# Fitting a nanobody to a fruit fly kinase

A tyrosine juts from a helix on this target, offering a binder both a broad aromatic ring and a hydroxyl for hydrogen bonding. Around it lie hydrophobic side chains, an asparagine and a pair of glutamates. The protein is mitogen-activated protein kinase kinase kinase 7-like isoform X1, from flies of the nasuta subgroup.

Target sequence: MTKMVGEFYYMAPEIVEVSKYTEKCDVYSFGIILWEVMSRKKPFYNLENKTSYFILNKVIEGLRPDVNDLNDVNGIQNSAQIKMWITNCWDADPEKRPTMHELMTNFTHIV

Starting nanobody: DVQLQASGGGSVQAGGSLRLSCVASQNVEDFLLLGWYRQVPGSQRERVALIIGDNLRYAGSVEGRFTISRDNAKNSIYLQMNNLKPEDSAVYYCRALGDFDYWGQGTQVTVSS

Structure prediction before any mutation:
Amino acid sequence: MTKMVGEFYYMAPEIVEVSKYTEKCDVYSFGIILWEVMSRKKPFYNLENKTSYFILNKVIEGLRPDVNDLNDVNGIQNSAQIKMWITNCWDADPEKRPTMHELMTNFTHIV
Amino acid sequence: DVQLQASGGGSVQAGGSLRLSCVASQNVEDFLLLGWYRQVPGSQRERVALIIGDNLRYAGSVEGRFTISRDNAKNSIYLQMNNLKPEDSAVYYCRALGDFDYWGQGTQVTVSS
């Protein structure tokens, strides 16, 4: 059974480009979710066109949630480090993303 | 349950043309993404051409030679393949991505020099 794609905001772009589903796809989704939790905003909340087609096309082209929304949250310590982890998680190149093990190890110490 | 039936593959000389067809068991307008992918043995399945809403996307190696289209009345997706090259030889799969990710069974394209 092929993995259900229910929320395209969290879908790694390589699912579109190739048919390979790996743990790196989950790392990508984690990055989007982490951005959402830390910013307290919905991904792409500020776009006028929120249709699924428009956002998917833009994500394939490299669009990501705005990391400057992380600067607006007062009281967040290590925001530069968290921003770096988020952007690494959603790198267009799955090989440049951290492994799930690295995430589990590092985020259990930070959070 | 969505079923995709791919057809139209075959053998052709370099420079020739083929038209691939994919018939869906439900309305193709219901899907977020429709596309054609190809795979050679030992490689991952790679994008050839996509329809996402009104936007058409092509792999660089086929742009200008291949055209993806759909016919909503026939619940069908097509890939017109012109000026075929031996490196276009592969199994071609149609895809419909919506709430679920559906694939056709594949159709073989073989281009001889």

The structures and binding outcomes here come from a prediction model, so they are plausible estimates rather than measurements. Numbering runs sequentially along each chain, without an antibody scheme.

The nanobody engages the target with its binding loops, CDR1, CDR2 and CDR3, and with its framework. Framework residue Y37 hydrogen-bonds to the backbone of target V16, while R47 makes a backbone hydrogen bond and a salt bridge with target E17. Each step applies script-chosen swaps to the best design so far. Residues belong to the nanobody unless marked as the target's.

## The edges of CDR2 and CDR3

What do N55->T and F100->Y do, given that N55 hydrogen-bonds to target N57 and F100 has no lasting partner? Predicted binding is stronger, and both swaps are kept. T55 preserves the bond and Y100 finds no regular contact yet, so the contacts leave the gain unexplained.

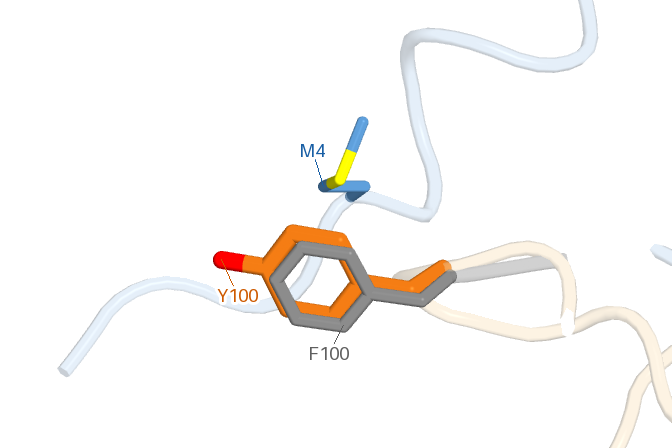
F100->Y near target M4, with the old side chain gray, the new one orange and the target blue. These views use one predicted model apiece and draw its polar contacts as dashes; a bond that most other predictions lack is treated as absent in the text.

L50 rests against target V16, and D99 grazes target K3 and M4. What follows from L50->S and D99->E? Predicted affinity increases, and both carry forward. S50 gives up its contact and E99 only brushes target M4, so again there is no evident cause. In this design, Y100 lies against target K3 and D101 against target M4.

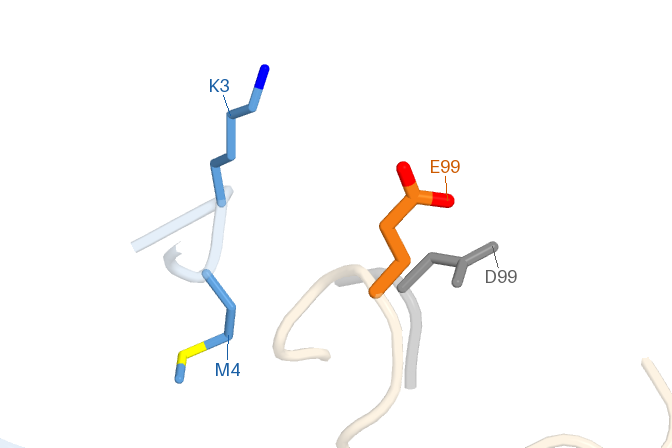
D99->E beside target K3 and M4.

## The flanks of CDR3

R95 hydrogen-bonds to the backbone of target I15, while L97 nestles against target M4 and M11. How do R95->Y and L97->F fare? The variant is predicted to bind more weakly and is dropped. Y95 meets target S19, and F97 meets target M11 and V16. Y37 shifts its bond to target E17 and R47 loses its backbone bond, suggesting that the new rings nudge the framework out of register.

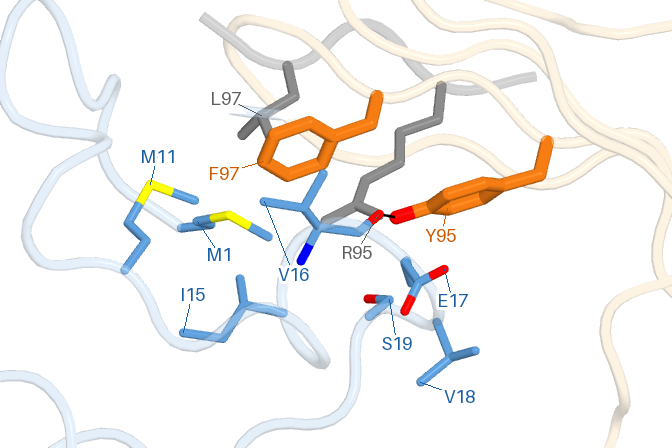
L97->F and R95->Y among target M11, I15, V16 and S19.

What about E29->Q, G53->R and D101->N, where E29 has no regular partner, G53 skims target Y53 and D101 touches target M4? Predicted affinity decreases, so none is kept. R53 leans on target Y53 and N101 bonds to target S19. R95 gains a bond to the backbone of target V16, but Y37 and R47 slip as before, which may outweigh the additions.

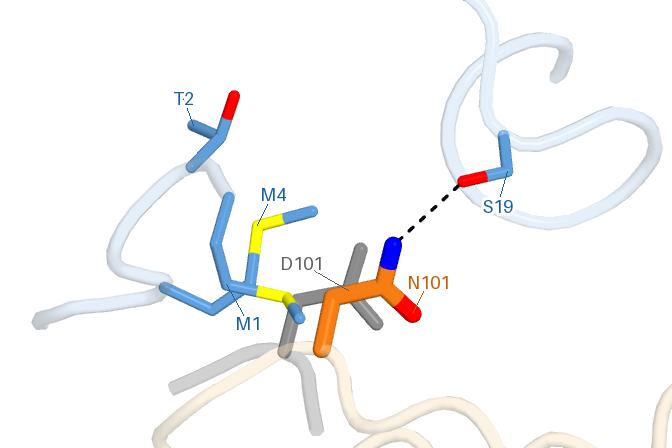
D101->N with target M4 and S19.

What happens when R95->G and D101->G remove the side chains that reach target I15 and M4? Predicted binding is far weaker, and the pair is discarded. The model cannot place the nanobody reliably. Lost contacts and a floppier CDR3 are both plausible causes.

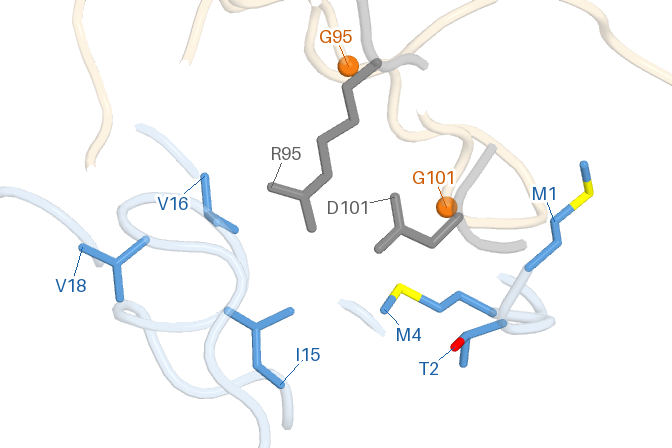
D101->G and R95->G near target M4, I15 and V16.

## The tyrosine's helix and the neighboring surface

R57 hydrogen-bonds to target N57, lies along target I60 and forms a salt bridge with target E61. What if R57->M comes with Y100->S and D101->F, at the contacts with target K3 and M4? Predicted affinity falls sharply, and the swaps are set aside. No dependable arrangement emerges. Methionine cannot replace arginine's polar bonds, though the CDR3 changes may also matter.

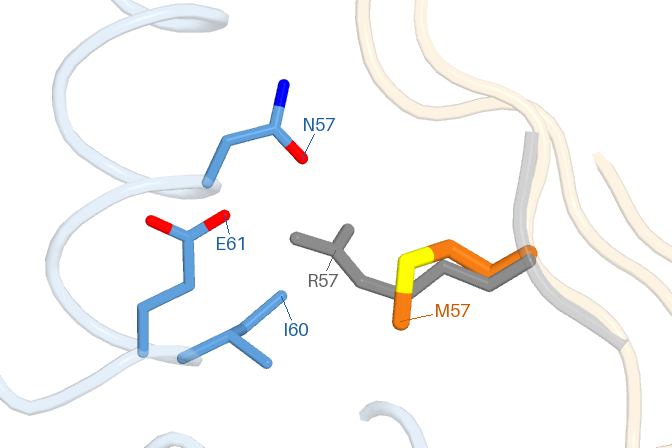
R57->M laid onto the earlier design's pose, with target N57, I60 and E61.

I52 sits against target Y53, L56 and N57, Y100 touches target K3, and V28 has no lasting contact. Do V28->I, I52->L and Y100->D change anything? Predicted binding is about the same, so the best design so far stands. L52 retains isoleucine's contacts, as suits a similar hydrophobic side chain, while D100 lets go of the target. Elsewhere, L32 reaches target M4 as L97 leaves it, and R57 loses its salt bridge, which suggests that the bridge alone is not essential.

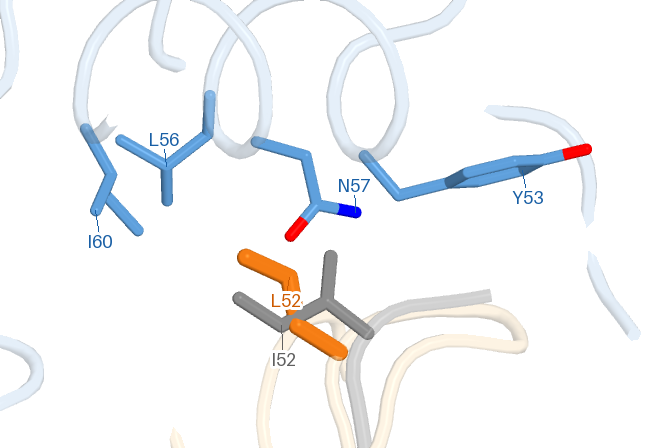
I52->L against target Y53, L56, N57 and I60.

How does the design take R95->E and Y100->T, which replace the partners of target I15 and K3? It is predicted to bind much more weakly, and neither swap stays. The complex is too uncertain to read, but glutamate cannot donate a hydrogen bond to a backbone carbonyl as arginine can, a likely part of the loss.

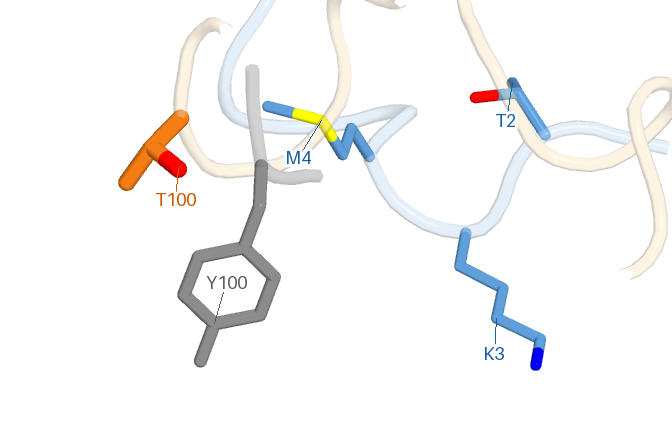
Y100->T beside target T2, K3 and M4.

L33 touches target V16, and T55 bonds to target N57. What comes of L33->I and T55->N? Predicted affinity holds roughly steady, and the swaps are not adopted. I33 reaches target L56 as well as V16, and L32 picks up target M11, while N55 touches target N57 without the bond. Small gains and losses may cancel.

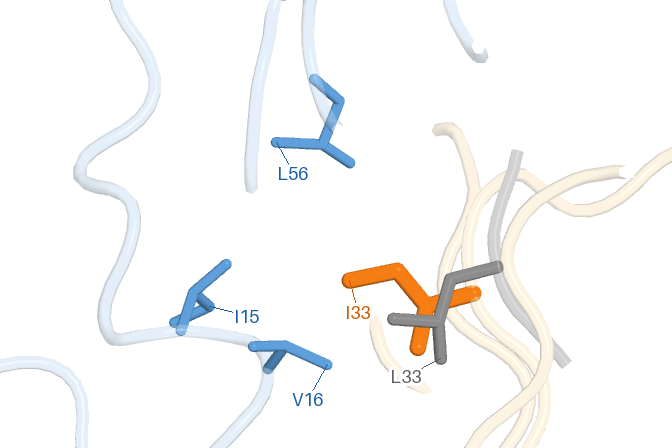
L33->I with target I15, V16 and L56.

And L33->D, Y100->E and D101->N, at the contacts with target V16, K3 and M4, respectively? Predicted binding is much weaker, so all are dropped. D33 still touches target V16, E100 has no regular partner and N101 just brushes target S19. R47 also loses its backbone bond. Pressing a charge against valine is probably costly, although this step does not isolate that effect.

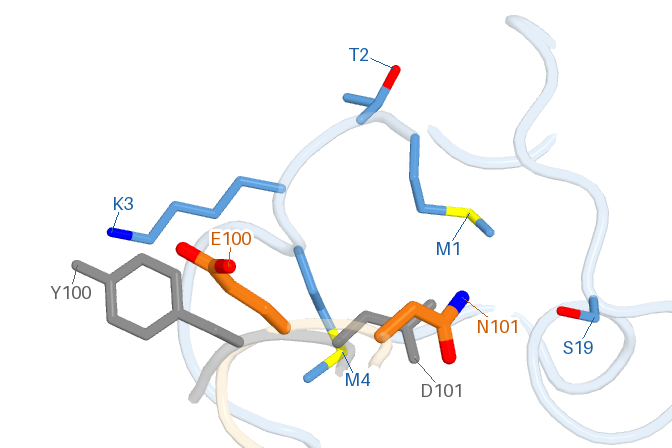
Y100->E and D101->N near target K3, M4 and S19.

R57 spans target N57, I60 and E61, and R95 holds the backbone of target I15. Where do R57->N and R95->M lead? To a large decrease in predicted affinity, and both are discarded. The model finds no convincing placement, perhaps because neither replacement combines arginine's reach with its hydrogen bond donors.

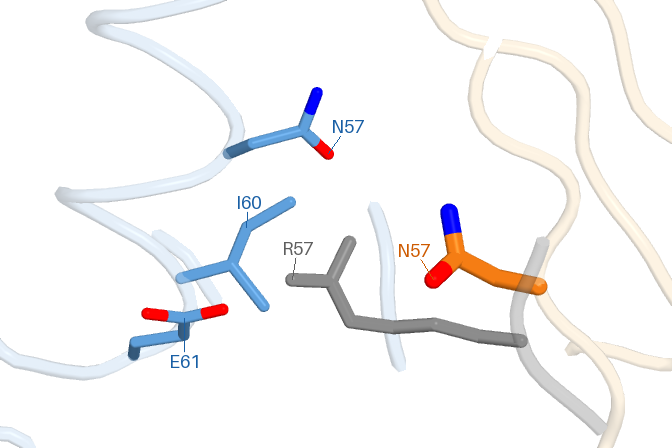
The nanobody's R57->N facing target N57, I60 and E61.

What if that same arginine changes by R57->K, alongside G98->P at a glancing contact with target M4? This variant is predicted to bind far more weakly and is left behind. K57 only grazes target E61, P98 skims target M4 and F8, and L97 and Y100 lose target M4 and K3. Positive charge alone may be insufficient, or proline may distort CDR3.

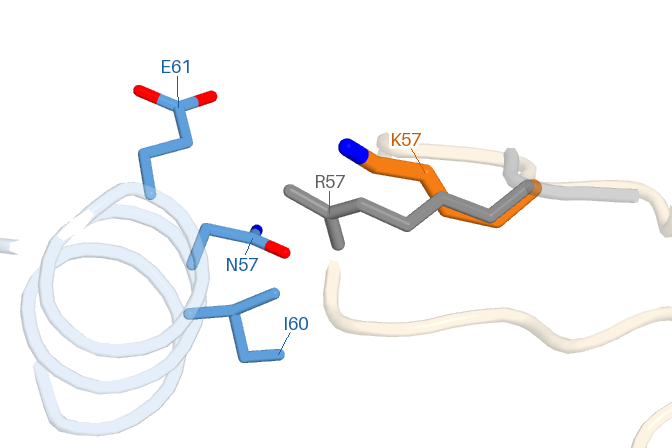
R57->K with target N57, I60 and E61.

I52 lies against the helix carrying target Y53, and R95 bonds to target I15. What is the effect of I52->L with R95->M? Predicted affinity drops steeply, and neither is retained. L52 keeps the helix contacts and adds target V16, but M95 scarcely reaches target S19, and Y37 and R47 lose their bonds to the target backbone. Since L52 is tolerated in an earlier step, losing arginine is the likelier cause.

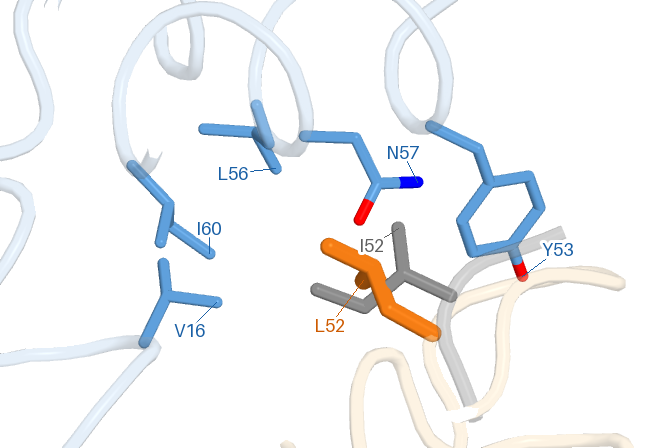
I52->L among target V16, Y53, L56 and N57.

How about T55->G and Y100->R, replacing the partners of target N57 and K3? Predicted binding is far weaker, leaving the best design so far unchanged. G55 loses the hydrogen bond, and R100 moves to target M1. Glycine may loosen CDR2, and arginine may sit poorly near the target's lysine.

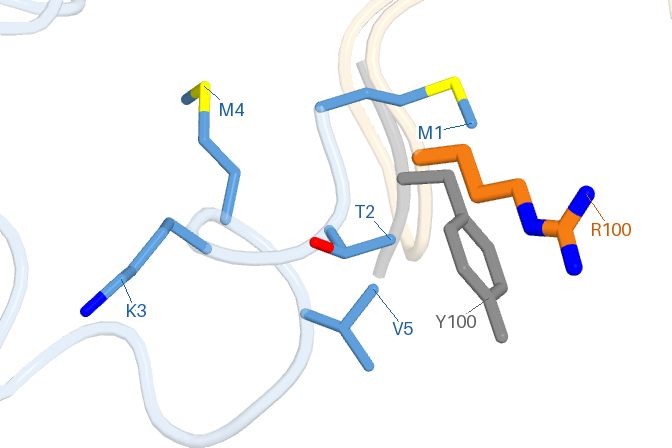
Y100->R near target M1, K3 and M4.

## CDR1 and the hydrophobic patch

L32 contacts target S52, Y53 and L56, E99 brushes target M4, and Y100 touches target K3. What do L32->I, E99->T and Y100->F bring? The design is predicted to bind more tightly, and all three carry forward. I32 keeps leucine's contacts and adds target M4 and F8, while L97 releases target M4. T99 only skims target F8 and F100 has no regular partner, so I32 bridging two hydrophobic surfaces is a plausible, unproven explanation.

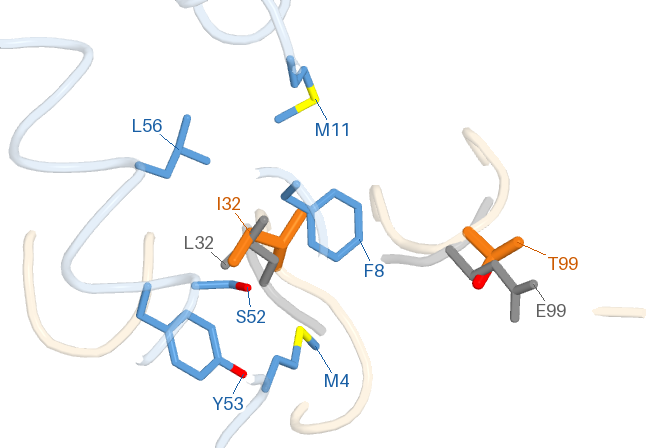
L32->I and E99->T with target M4, F8, S52, Y53 and L56.

With I32 spanning that patch and T99 near target F8, what do I32->L and T99->D do? Predicted affinity decreases, so I32 and T99 stay. L32 loses target M4 and F8, while D99 lightly touches target T2, K3 and M4. This fits a preference for isoleucine's branching, although position 99 again changes with it.

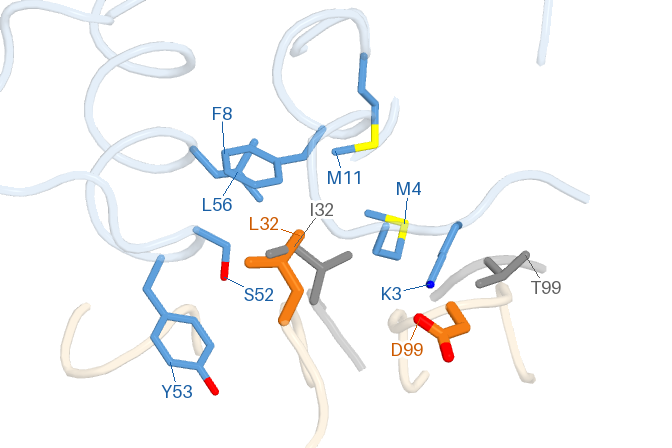
I32->L and T99->D with target K3, M4, F8 and Y53.

What of I52->N and R95->M, which alter the contact with target Y53, L56 and N57 and the bond to target I15? Predicted binding is much weaker, and the pair is rejected. There is no trustworthy structure to inspect. A polar residue may suit this helix poorly, but R95->M could account for the loss by itself.

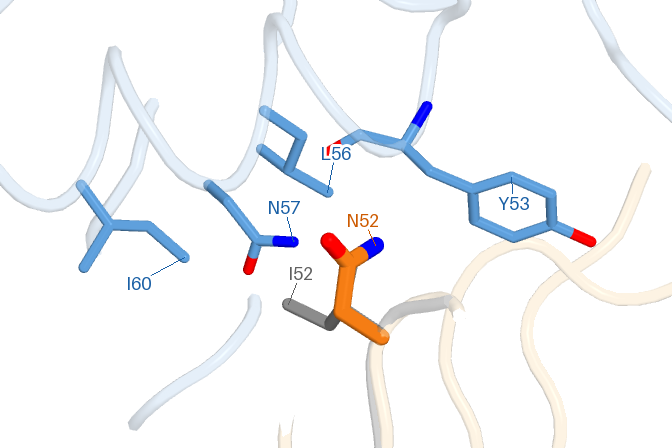
I52->N laid onto the earlier design's pose, with target Y53, L56 and N57.

D30 grazes target M4, and D54 has no lasting contact. Do D30->T and D54->N matter? Predicted affinity is essentially unchanged, and they are not kept. The contacts stay much the same, suggesting that these peripheral charges contribute little.

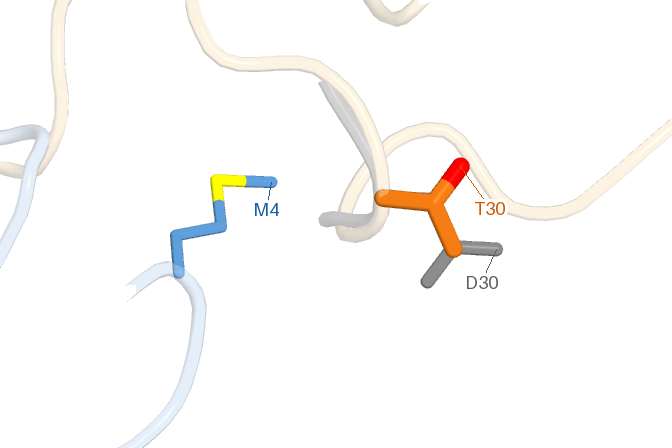
D30->T beside target M4.

## What this target wants

The best design overall carries L32->I, L50->S, N55->T and D99->T, with position 100 back at phenylalanine. It is predicted to bind far more tightly than the starting nanobody, and its interface is modelled with confidence.

Final sequence: DVQLQASGGGSVQAGGSLRLSCVASQNVEDFILLGWYRQVPGSQRERVASIIGDTLRYAGSVEGRFTISRDNAKNSIYLQMNNLKPEDSAVYYCRALGTFDYWGQGTQVTVSS

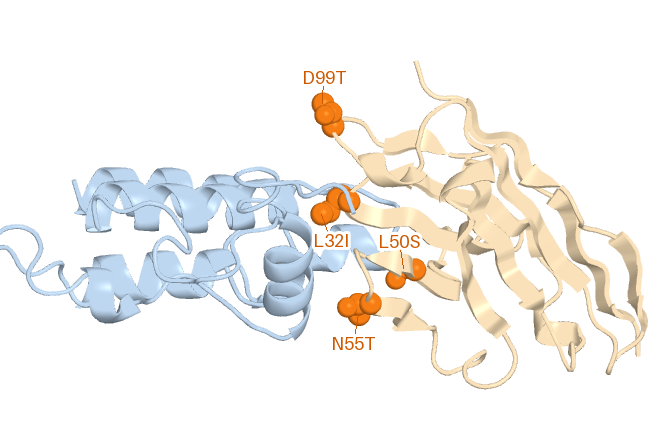
The final complex, with the target pale blue, the nanobody pale orange and side chains that differ from the start as orange spheres.

The predictions favor branched hydrophobic side chains in the middle of the interface. I32 links target M4 and F8 to the helix bearing target Y53, which also hydrogen-bonds to the CDR1 backbone. Leucine or isoleucine appears to serve at 33, against target V16, and at 52, against the helix, while L97 covers target M11.

Around that center, they favor arginine at 95 for the backbone of target I15, arginine at 57 for target N57, I60 and E61, and a small polar residue at 55. Framework residues Y37 and R47 hold target V16 and E17, and their backbone bonds often slip in variants with weaker predicted binding.

Positions 28, 30 and 54 look tolerant, and 100 needs no lasting contact. The predictions argue against replacing either arginine or D101, putting a charge at 33, or introducing glycine at 55 or proline at 98, with the caution that each of these swaps is only ever seen in combination with others.